The binder covered a strand-rich face of a cohesin domain-containing protein from Acidobacteriota, together with the loops at its edge. Small and polar side chains shared this surface with several exposed aromatic rings. The binder was a 74-residue minibinder.

Target sequence: MALVLALGLAACDGGGGSPTAPAAPAPRGVTFSAAQGGDGSIGLRGRVLGTTLEVEVVAAGVEGLYGLNFELLFPANLLRYEDTGAGVFPTLQSSEAGAGRVLVGATHFGAVAGLTGGGTVAVVRFTAVANGSGVFDFSGQEAFDGFGDRISLNWVGGTVSVDL

Starting binder: METIEVEGNEAKLPSGKTVTVETEDEDDITYIYIYIDGEKVSEESAPPGDYKYFVVPLGENVFLVEVFPSPKKE

A model of the two together, with the target as the first chain:
């Protein structure tokens, strides 16, 4: 039977209903969540530090992933783009194209093996600037093996909530 | 975004800029030089072989160049 898509991270938020006090305040700042895509996927992992959201673009269970490029779509009414940091790929280029789009390309170079297994492709940083909820998604995505042939991957977006 | 394969040694980007690829072969090394509008932007070395080149425009003046071993005719 074909590939089984991983259905959502069942994040164990620590909310077990045991409070002796009023419910904790709504999460201050930013909450990020993304489903796992399983092997052969490009997904997202969020890390929050105050009002800063770092969205890690993560390859999982890939074989010979040599290069990739994509647009990361984000809710520009809630978040301000700051920058893009490199992951495990030797070369990364990125820019913001208005209207909530970050263009990202990452690649190896020359006759070397691509990524097998997992690794961080890029880390995209944002600052929360308004309350609400929104989605992260991919557009225009392409992935290549070391011969320049396209690889089919499962690209999995995420969601963000901001309550400042 | 649109990945553009370099046909031969040259490609035109949507911006109107020209990508040029030049190679210099030695016994055990191929040097690969990438130019945009005549200005060298990358210099790499690789084993001898045939390579294919893709360019990904990532904005007005931002580009990713991908260098692959070509599987053709071998």
């Amino acid at each position: 039977m074909a590939l089984v898509l991983a259905l959502g991270l069942a994040a164990c938020d620590g909310g077990g209903g045991s409070p002796t006090a009023p419910a904790a305040p709504a999460p201050r700042g930013v909450t990020f969540s993304a489903a796992q895509g399983g092997d052969g996927s490009i997904g997202l992992r969020g890390r929050v530090l105050g009002t800063t959201l770092e969205v890690e673009v993560v390859a999982a269970g890939v074989e010979g992933l040599y290069g990739l490029n994509f647009e990361l779509l984000f809710p520009a009414n809630l978040l301000r783009y700051e920058d893009t940091g490199a992951g495990v790929f030797p070369t990364l280029q990125s820019s913001e194209a208005g209207a909530g789009r970050v263009l990202v390309g990452a690649t190896h170079f020359g006759a070397v093996a691509g990524l097998t297994g997992g690794g961080t492709v890029a880390v995209v940083r944002f600052t929360a600037v308004a309350n609400g909820s929104g989605v992260f998604d991919f557009s225009g995505q392409e992935a290549f093996d070391g011969f320049g042939d396209r690889i089919s991957l499962n690209w999995v977006g995420g969601t963000v909530s901001v309550d400042l | 975004m649109e990945t553009i394969e370099v046909e031969g040694n040259e490609a035109k980007l949507p911006s109107g800029k020209t990508v040029t690829v030049e190679t210099e072969d030695e016994d055990d090394i191929t040097y690969i030089y990438i130019y945009i509008d005549g200005e060298k932007v990358s210099e790499e070395s690789a084993p001898p072989g045939d390579y294919k080149y893709f360019v990904v425009p990532l904005g007005e003046n931002v580009f990713l160049v991908e260098v692959f071993p070509s599987p053709k005719k071998e």

Every structure was computed, and each effect described here rests on a prediction of interface quality rather than a measurement. Each mutant was built from and compared with the best design so far, called the reference.

## Mutant 1: position 66

Replacing E with M at binder position 66 was computed to be favorable. On the binder's sixth strand, the glutamate had rested against target T107 and F144. Methionine kept both and also reached target G67 and L68, although binder F68 lost touch with target F147. A flexible, nonpolar side chain probably suited this uncharged patch better than a carboxylate, which is costly to shield from water. This mutant became the reference.

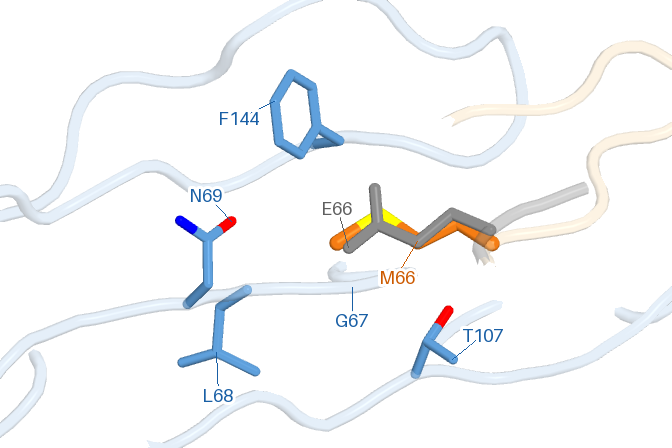
E to M at binder position 66, with target G67, L68, N69, T107 and F144; in close-ups the old side chain is gray, the new one orange and the target blue. Each close-up shows one of several predicted models, with close polar atoms joined by dashes; the description keeps to bonds found in a majority of the models.

## Mutant 2: position 46

With A to L at position 46, the modelled interface was essentially unchanged. The alanine, on the fourth strand, had made no consistent contact, whereas leucine lay against target F109 and G110. Binder P69 lost its own contact with G110, so the gain may have been offset. The reference was kept.

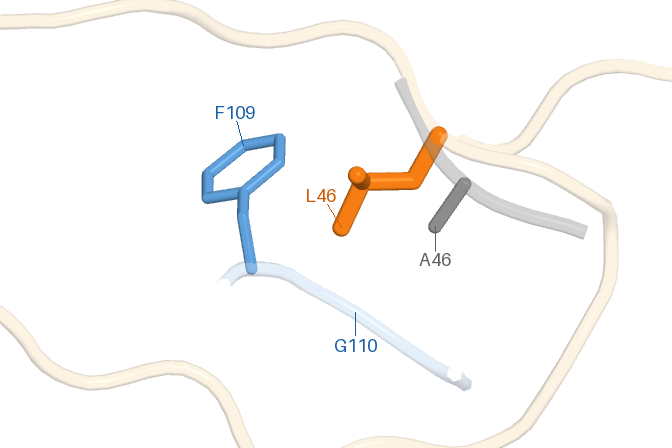
A to L at binder position 46, with target F109 and G110.

## Mutant 3: positions 66, 68 and 69

Together, M to Q at position 66, F to V at position 68 and P to Y at position 69 were predicted to diminish binding sharply. The mutant could not be placed reliably on the target, leaving its contacts unknown. In the reference, binder F68 had nestled among target Y66, F144, G146 and G148, and binder P69 had touched target G110 and A111. Shrinking that ring while making position 66 polar plausibly removed much nonpolar contact, but no single replacement could be blamed. None was retained.

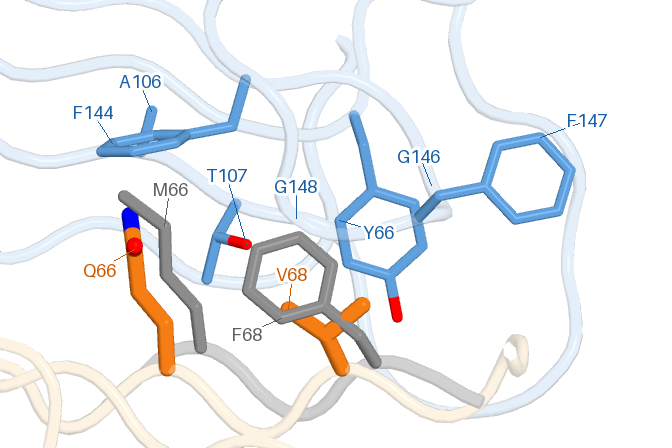
F to V at binder position 68 and M to Q at position 66, with target Y66, A106, T107, F144 and G146 to G148.

## Mutant 4: positions 44, 58 and 64

The modelled interaction became much weaker with E to R at position 44, L to V at position 58 and L to E at position 64. Again, no dependable binding arrangement emerged. Binder E44 had leaned on target F109. Binder L58, in a loop, had covered target Q93, L103 and V104 and made a backbone hydrogen bond to S95, while binder L64, on the sixth strand, had spanned target Q93 and G105 to T107. Shortening one leucine and charging the other may have undone this shared patch. The reference stood.

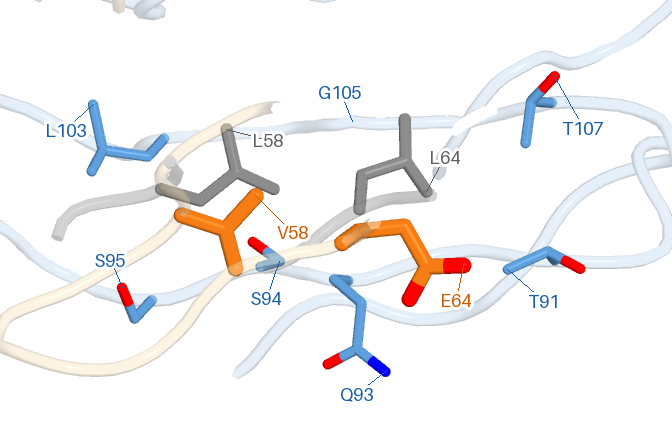
L to V at binder position 58 and L to E at position 64, with target T91, Q93, S94, S95, L103, G105 and T107.

## Mutant 5: position 58

L to E at position 58, on its own, left predicted binding about level. Of the leucine's partners, glutamate kept only target L103, and binder V62 and L64 also gave up contacts. Binder F63, however, settled against target Q93 and S94, a rearrangement that may have compensated. The leucine stayed in the reference.

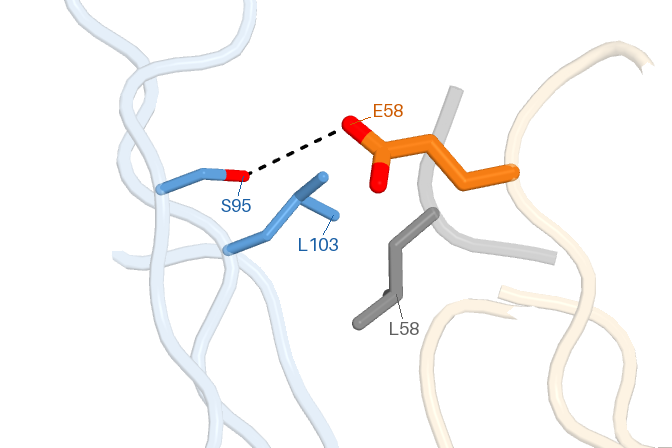
L to E at binder position 58, with target S95 and L103 and the old binder laid onto the new pose.

## Mutant 6: positions 49, 54 and 74

The modelled interface improved with G to F at position 49, F to R at position 54 and E to N at position 74. The new loop phenylalanine touched target A111, where glycine had made no stable contact. On the fifth strand, arginine kept the old ring's contact with target F144, lost G148 and came near target R150, a like charge. Position 74 made no lasting contact in either form.

Elsewhere, binder M1 and T3 gained backbone hydrogen bonds to target E71 and E142, respectively, and T3 traded contact with target F144 for N69. The added contacts may have outweighed any repulsion, but the replacements were not tested separately. All three entered the reference.

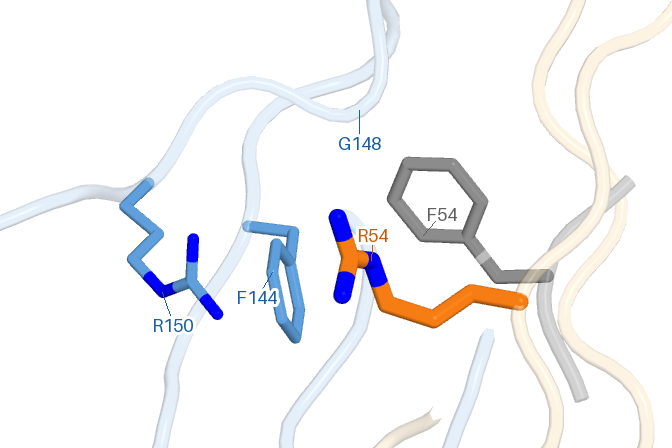
F to R at binder position 54, with target F144, G148 and R150.

## Mutant 7: positions 45, 58 and 64

Combining S to Y at position 45, L to E at position 58 and L to R at position 64 was computed to be highly unfavorable. The binder adopted a different pose. Serine had grazed target F109, but neither the new tyrosine nor the glutamate found a stable partner, and the arginine only brushed target S94. Putting charges in place of both leucines probably removed a nonpolar anchor. The mutant was set aside.

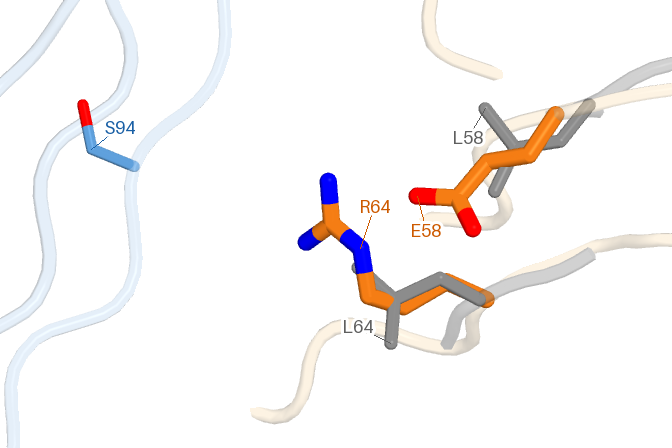
L to R at binder position 64 and L to E at position 58, with target S94 and the old binder laid onto the new pose.

## Mutant 8: position 3

T to S at position 3 was predicted to boost binding. In this N-terminal loop, serine preserved both the backbone and side-chain hydrogen bonds to target E142, while giving up threonine's packing against target N69 and E142. Farther away, binder I32 and P47 gained contacts with target F109 and A111, respectively, though binder E2 approached the like-charged E142. Dropping a methyl group while keeping the hydroxyl may have let the binder settle more comfortably. This mutant became the reference.

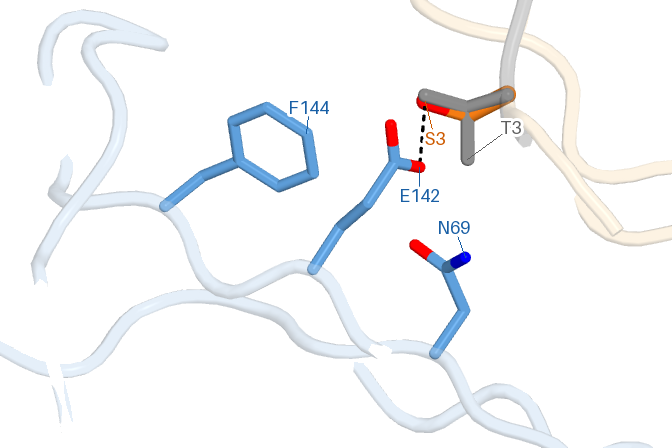
T to S at binder position 3, with target N69, E142 and F144.

## Mutant 9: positions 45, 51 and 58

With S to G at position 45, Y to F at position 51 and L to Y at position 58, the modelled interface deteriorated. Position 45 still skimmed target F109, and the loop ring at 51 still rested on target G110. Tyrosine at 58 touched target A97 and L103 but lost Q93, V104 and the hydrogen bond to S95. Binder F63 again moved onto target Q93 and S94. The bulkier residue at 58 was a plausible but unproven cause, and the reference was unchanged.

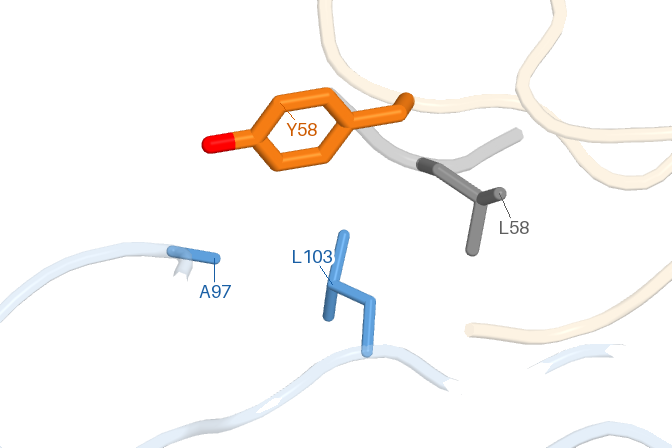
L to Y at binder position 58, with target A97 and L103 and the old binder laid onto the new pose.

## Mutant 10: position 58

L to E at position 58, now made in the updated reference, left the modelled interaction much weaker. Glutamate lost the leucine's packing and only grazed target S95. The pose shifted, costing binder M1 its hydrogen bond to target E71, and binder I32 and E44 their contacts with target F109. The same replacement had been neutral in mutant 5, so tolerance apparently depended on the rest of the binder, perhaps on whether F63 could compensate. Leucine was kept.

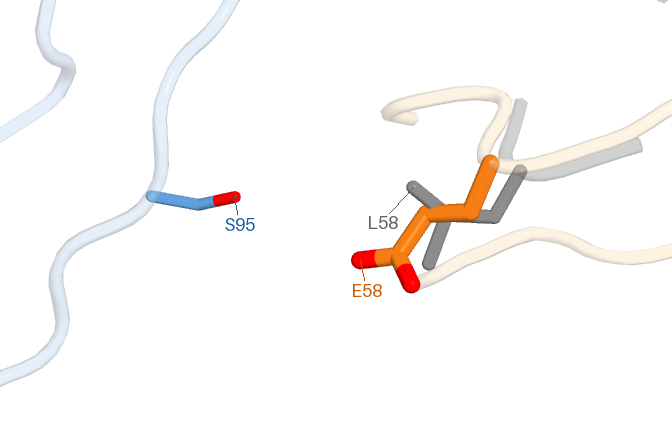
L to E at binder position 58, with target S95 and the old binder laid onto the new pose.

## Mutant 11: position 64

A large drop in binding was predicted for L to K at position 64. In this reference, leucine covered target T91, Q93, G105, A106 and T107. Lysine formed a hydrogen bond to T91 and kept Q93 and G105, but lost A106 and T107. The bond evidently did not repay the lost packing and the likely cost of partly burying a charge. The replacement was dropped.

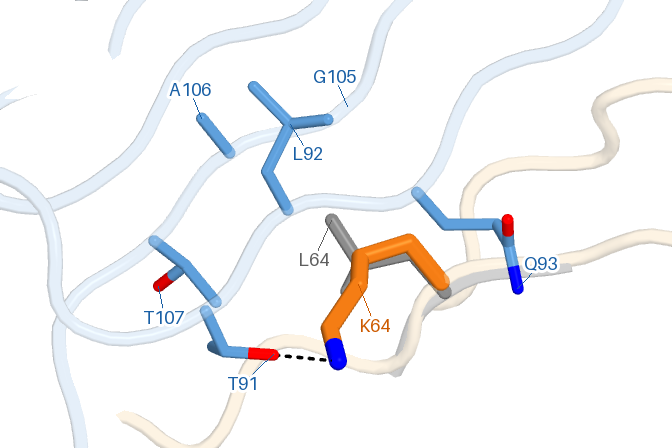
L to K at binder position 64, with target T91, L92, Q93 and G105 to T107.

## Mutant 12: position 64

L to H at position 64 was computed to be strongly unfavorable. Histidine retained target Q93, G105 and T107 but not T91 or A106, and binder I32, P47 and V62 also lost contacts. A flat, polar ring seemed a poor substitute for a branched hydrocarbon over the target's small G105 and A106. Leucine remained.

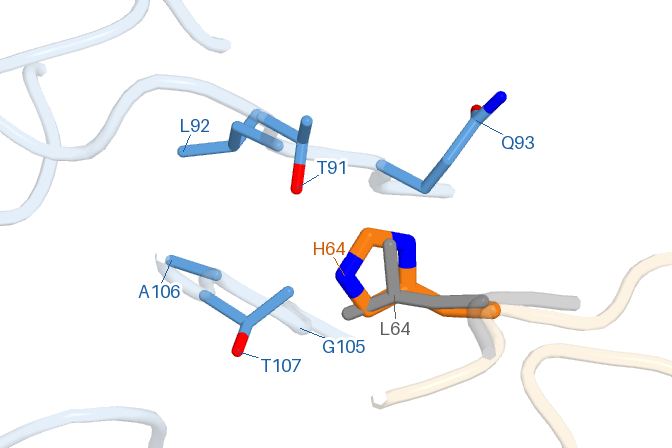
L to H at binder position 64, with target T91, L92, Q93 and G105 to T107.

## Mutant 13: positions 51, 66 and 74

The modelled interface deteriorated greatly with Y to E at position 51, M to Q at position 66 and N to E at position 74. Glutamate at 51 lost target G110. Glutamine kept only target T107, where methionine had also reached G67, L68, N69 and F144. Position 74 still had no steady partner. The losses at 66 echoed the preference seen in mutant 1, though the change at 51 could also have been responsible. Nothing was carried forward.

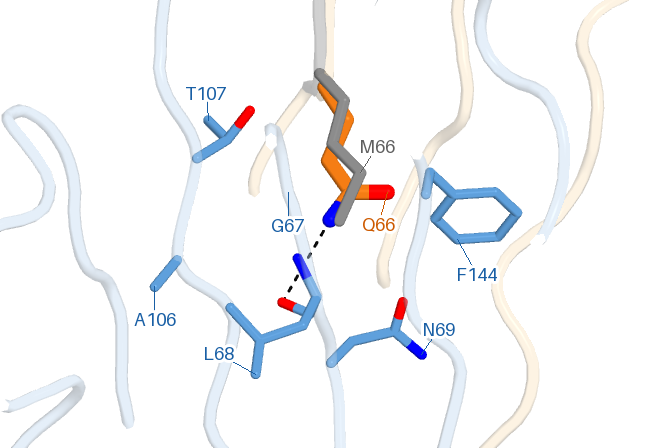
M to Q at binder position 66, with target G67, L68, N69, A106, T107 and F144.

## Mutant 14: positions 46, 54 and 64

A to V at position 46, R to E at position 54 and L to I at position 64 were together predicted to diminish binding severely. Valine touched target F109, as alanine by now did. Glutamate kept target F144 and removed the like-charge pairing with R150, to which binder S3 gained a hydrogen bond. Isoleucine lost only target A106, and binder I32 came off F109. These modest changes did not explain so large a decline. The reference was retained.

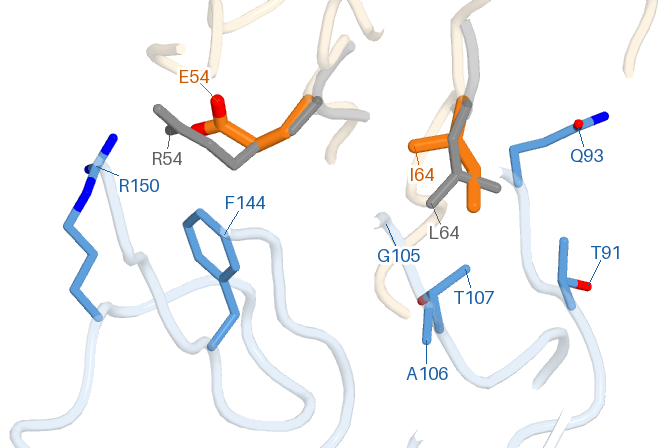
L to I at binder position 64 and R to E at position 54, with target T91, Q93, G105 to T107, F144 and R150.

## Mutant 15: position 51

Y to M at position 51 made the modelled interaction far weaker. Tyrosine had lain against target G110, whereas methionine made no persistent contact. Glycine leaves its backbone exposed to a flat ring, and phenylalanine had kept this contact while glutamate had not. One lost contact hardly accounted for the size of the effect, so the ring may also have supported the binder's own loop. Tyrosine stayed.

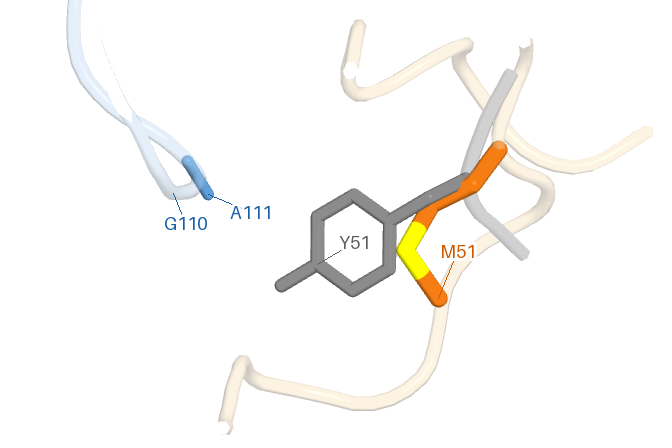
Y to M at binder position 51, with target G110 and A111.

## Mutant 16: position 47

P to H at position 47 was computed to be unfavorable. Histidine lost the loop proline's contact with target A111. Binder V67 gained a backbone hydrogen bond with target G110, but binder I32 and M66 lost target F109 and N69, respectively. Proline's compact, rigid ring probably helped hold this loop against the target. The replacement was not adopted.

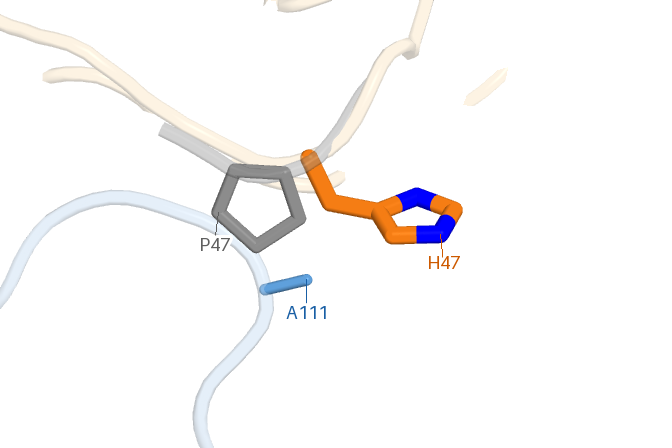
P to H at binder position 47, with target A111.

## Final design and target preferences

The best design was mutant 8, carrying S3, F49, R54, M66 and N74. Its modelled interaction was much stronger than that of the starting binder, and its interface was predicted with confidence. Binder F49 no longer showed its contact with target A111.

Final binder: MESIEVEGNEAKLPSGKTVTVETEDEDDITYIYIYIDGEKVSEESAPPFDYKYRVVPLGENVFLVMVFPSPKKN

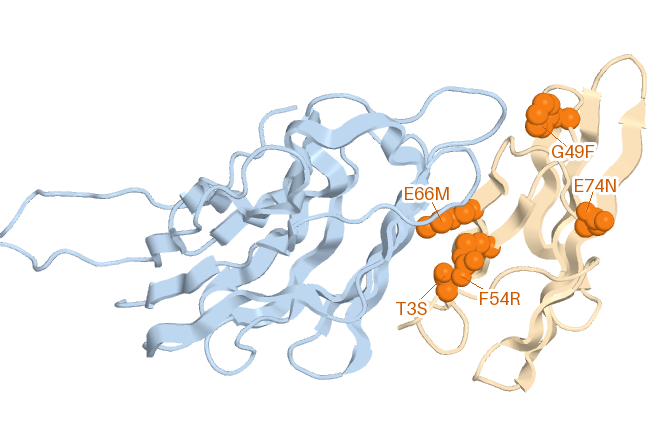
The final complex, with the target in pale blue, the binder in pale orange and side chains that differ from the start as orange spheres.

The predictions favored nonpolar side chains across the target's strands: leucine at binder position 64 over G105 to T107, methionine at 66 between G67 and F144, and leucine at 58 beside L103. Binder F68 sat among the target's aromatic residues, though it was never varied alone. At the edges, they favored tyrosine at 51 against target G110, proline at 47 against target A111, and serine at 3 hydrogen bonding to target E142.

They argued against charged or polar residues at binder position 64, a return to glutamate at 66, and loss of the ring at 51. Glutamate at 58 was tolerated in only one background. Neither extra bulk at 46 nor a new hydrogen bond from 64 brought a predicted gain, so preserving the existing nonpolar fit appeared to be the safer course.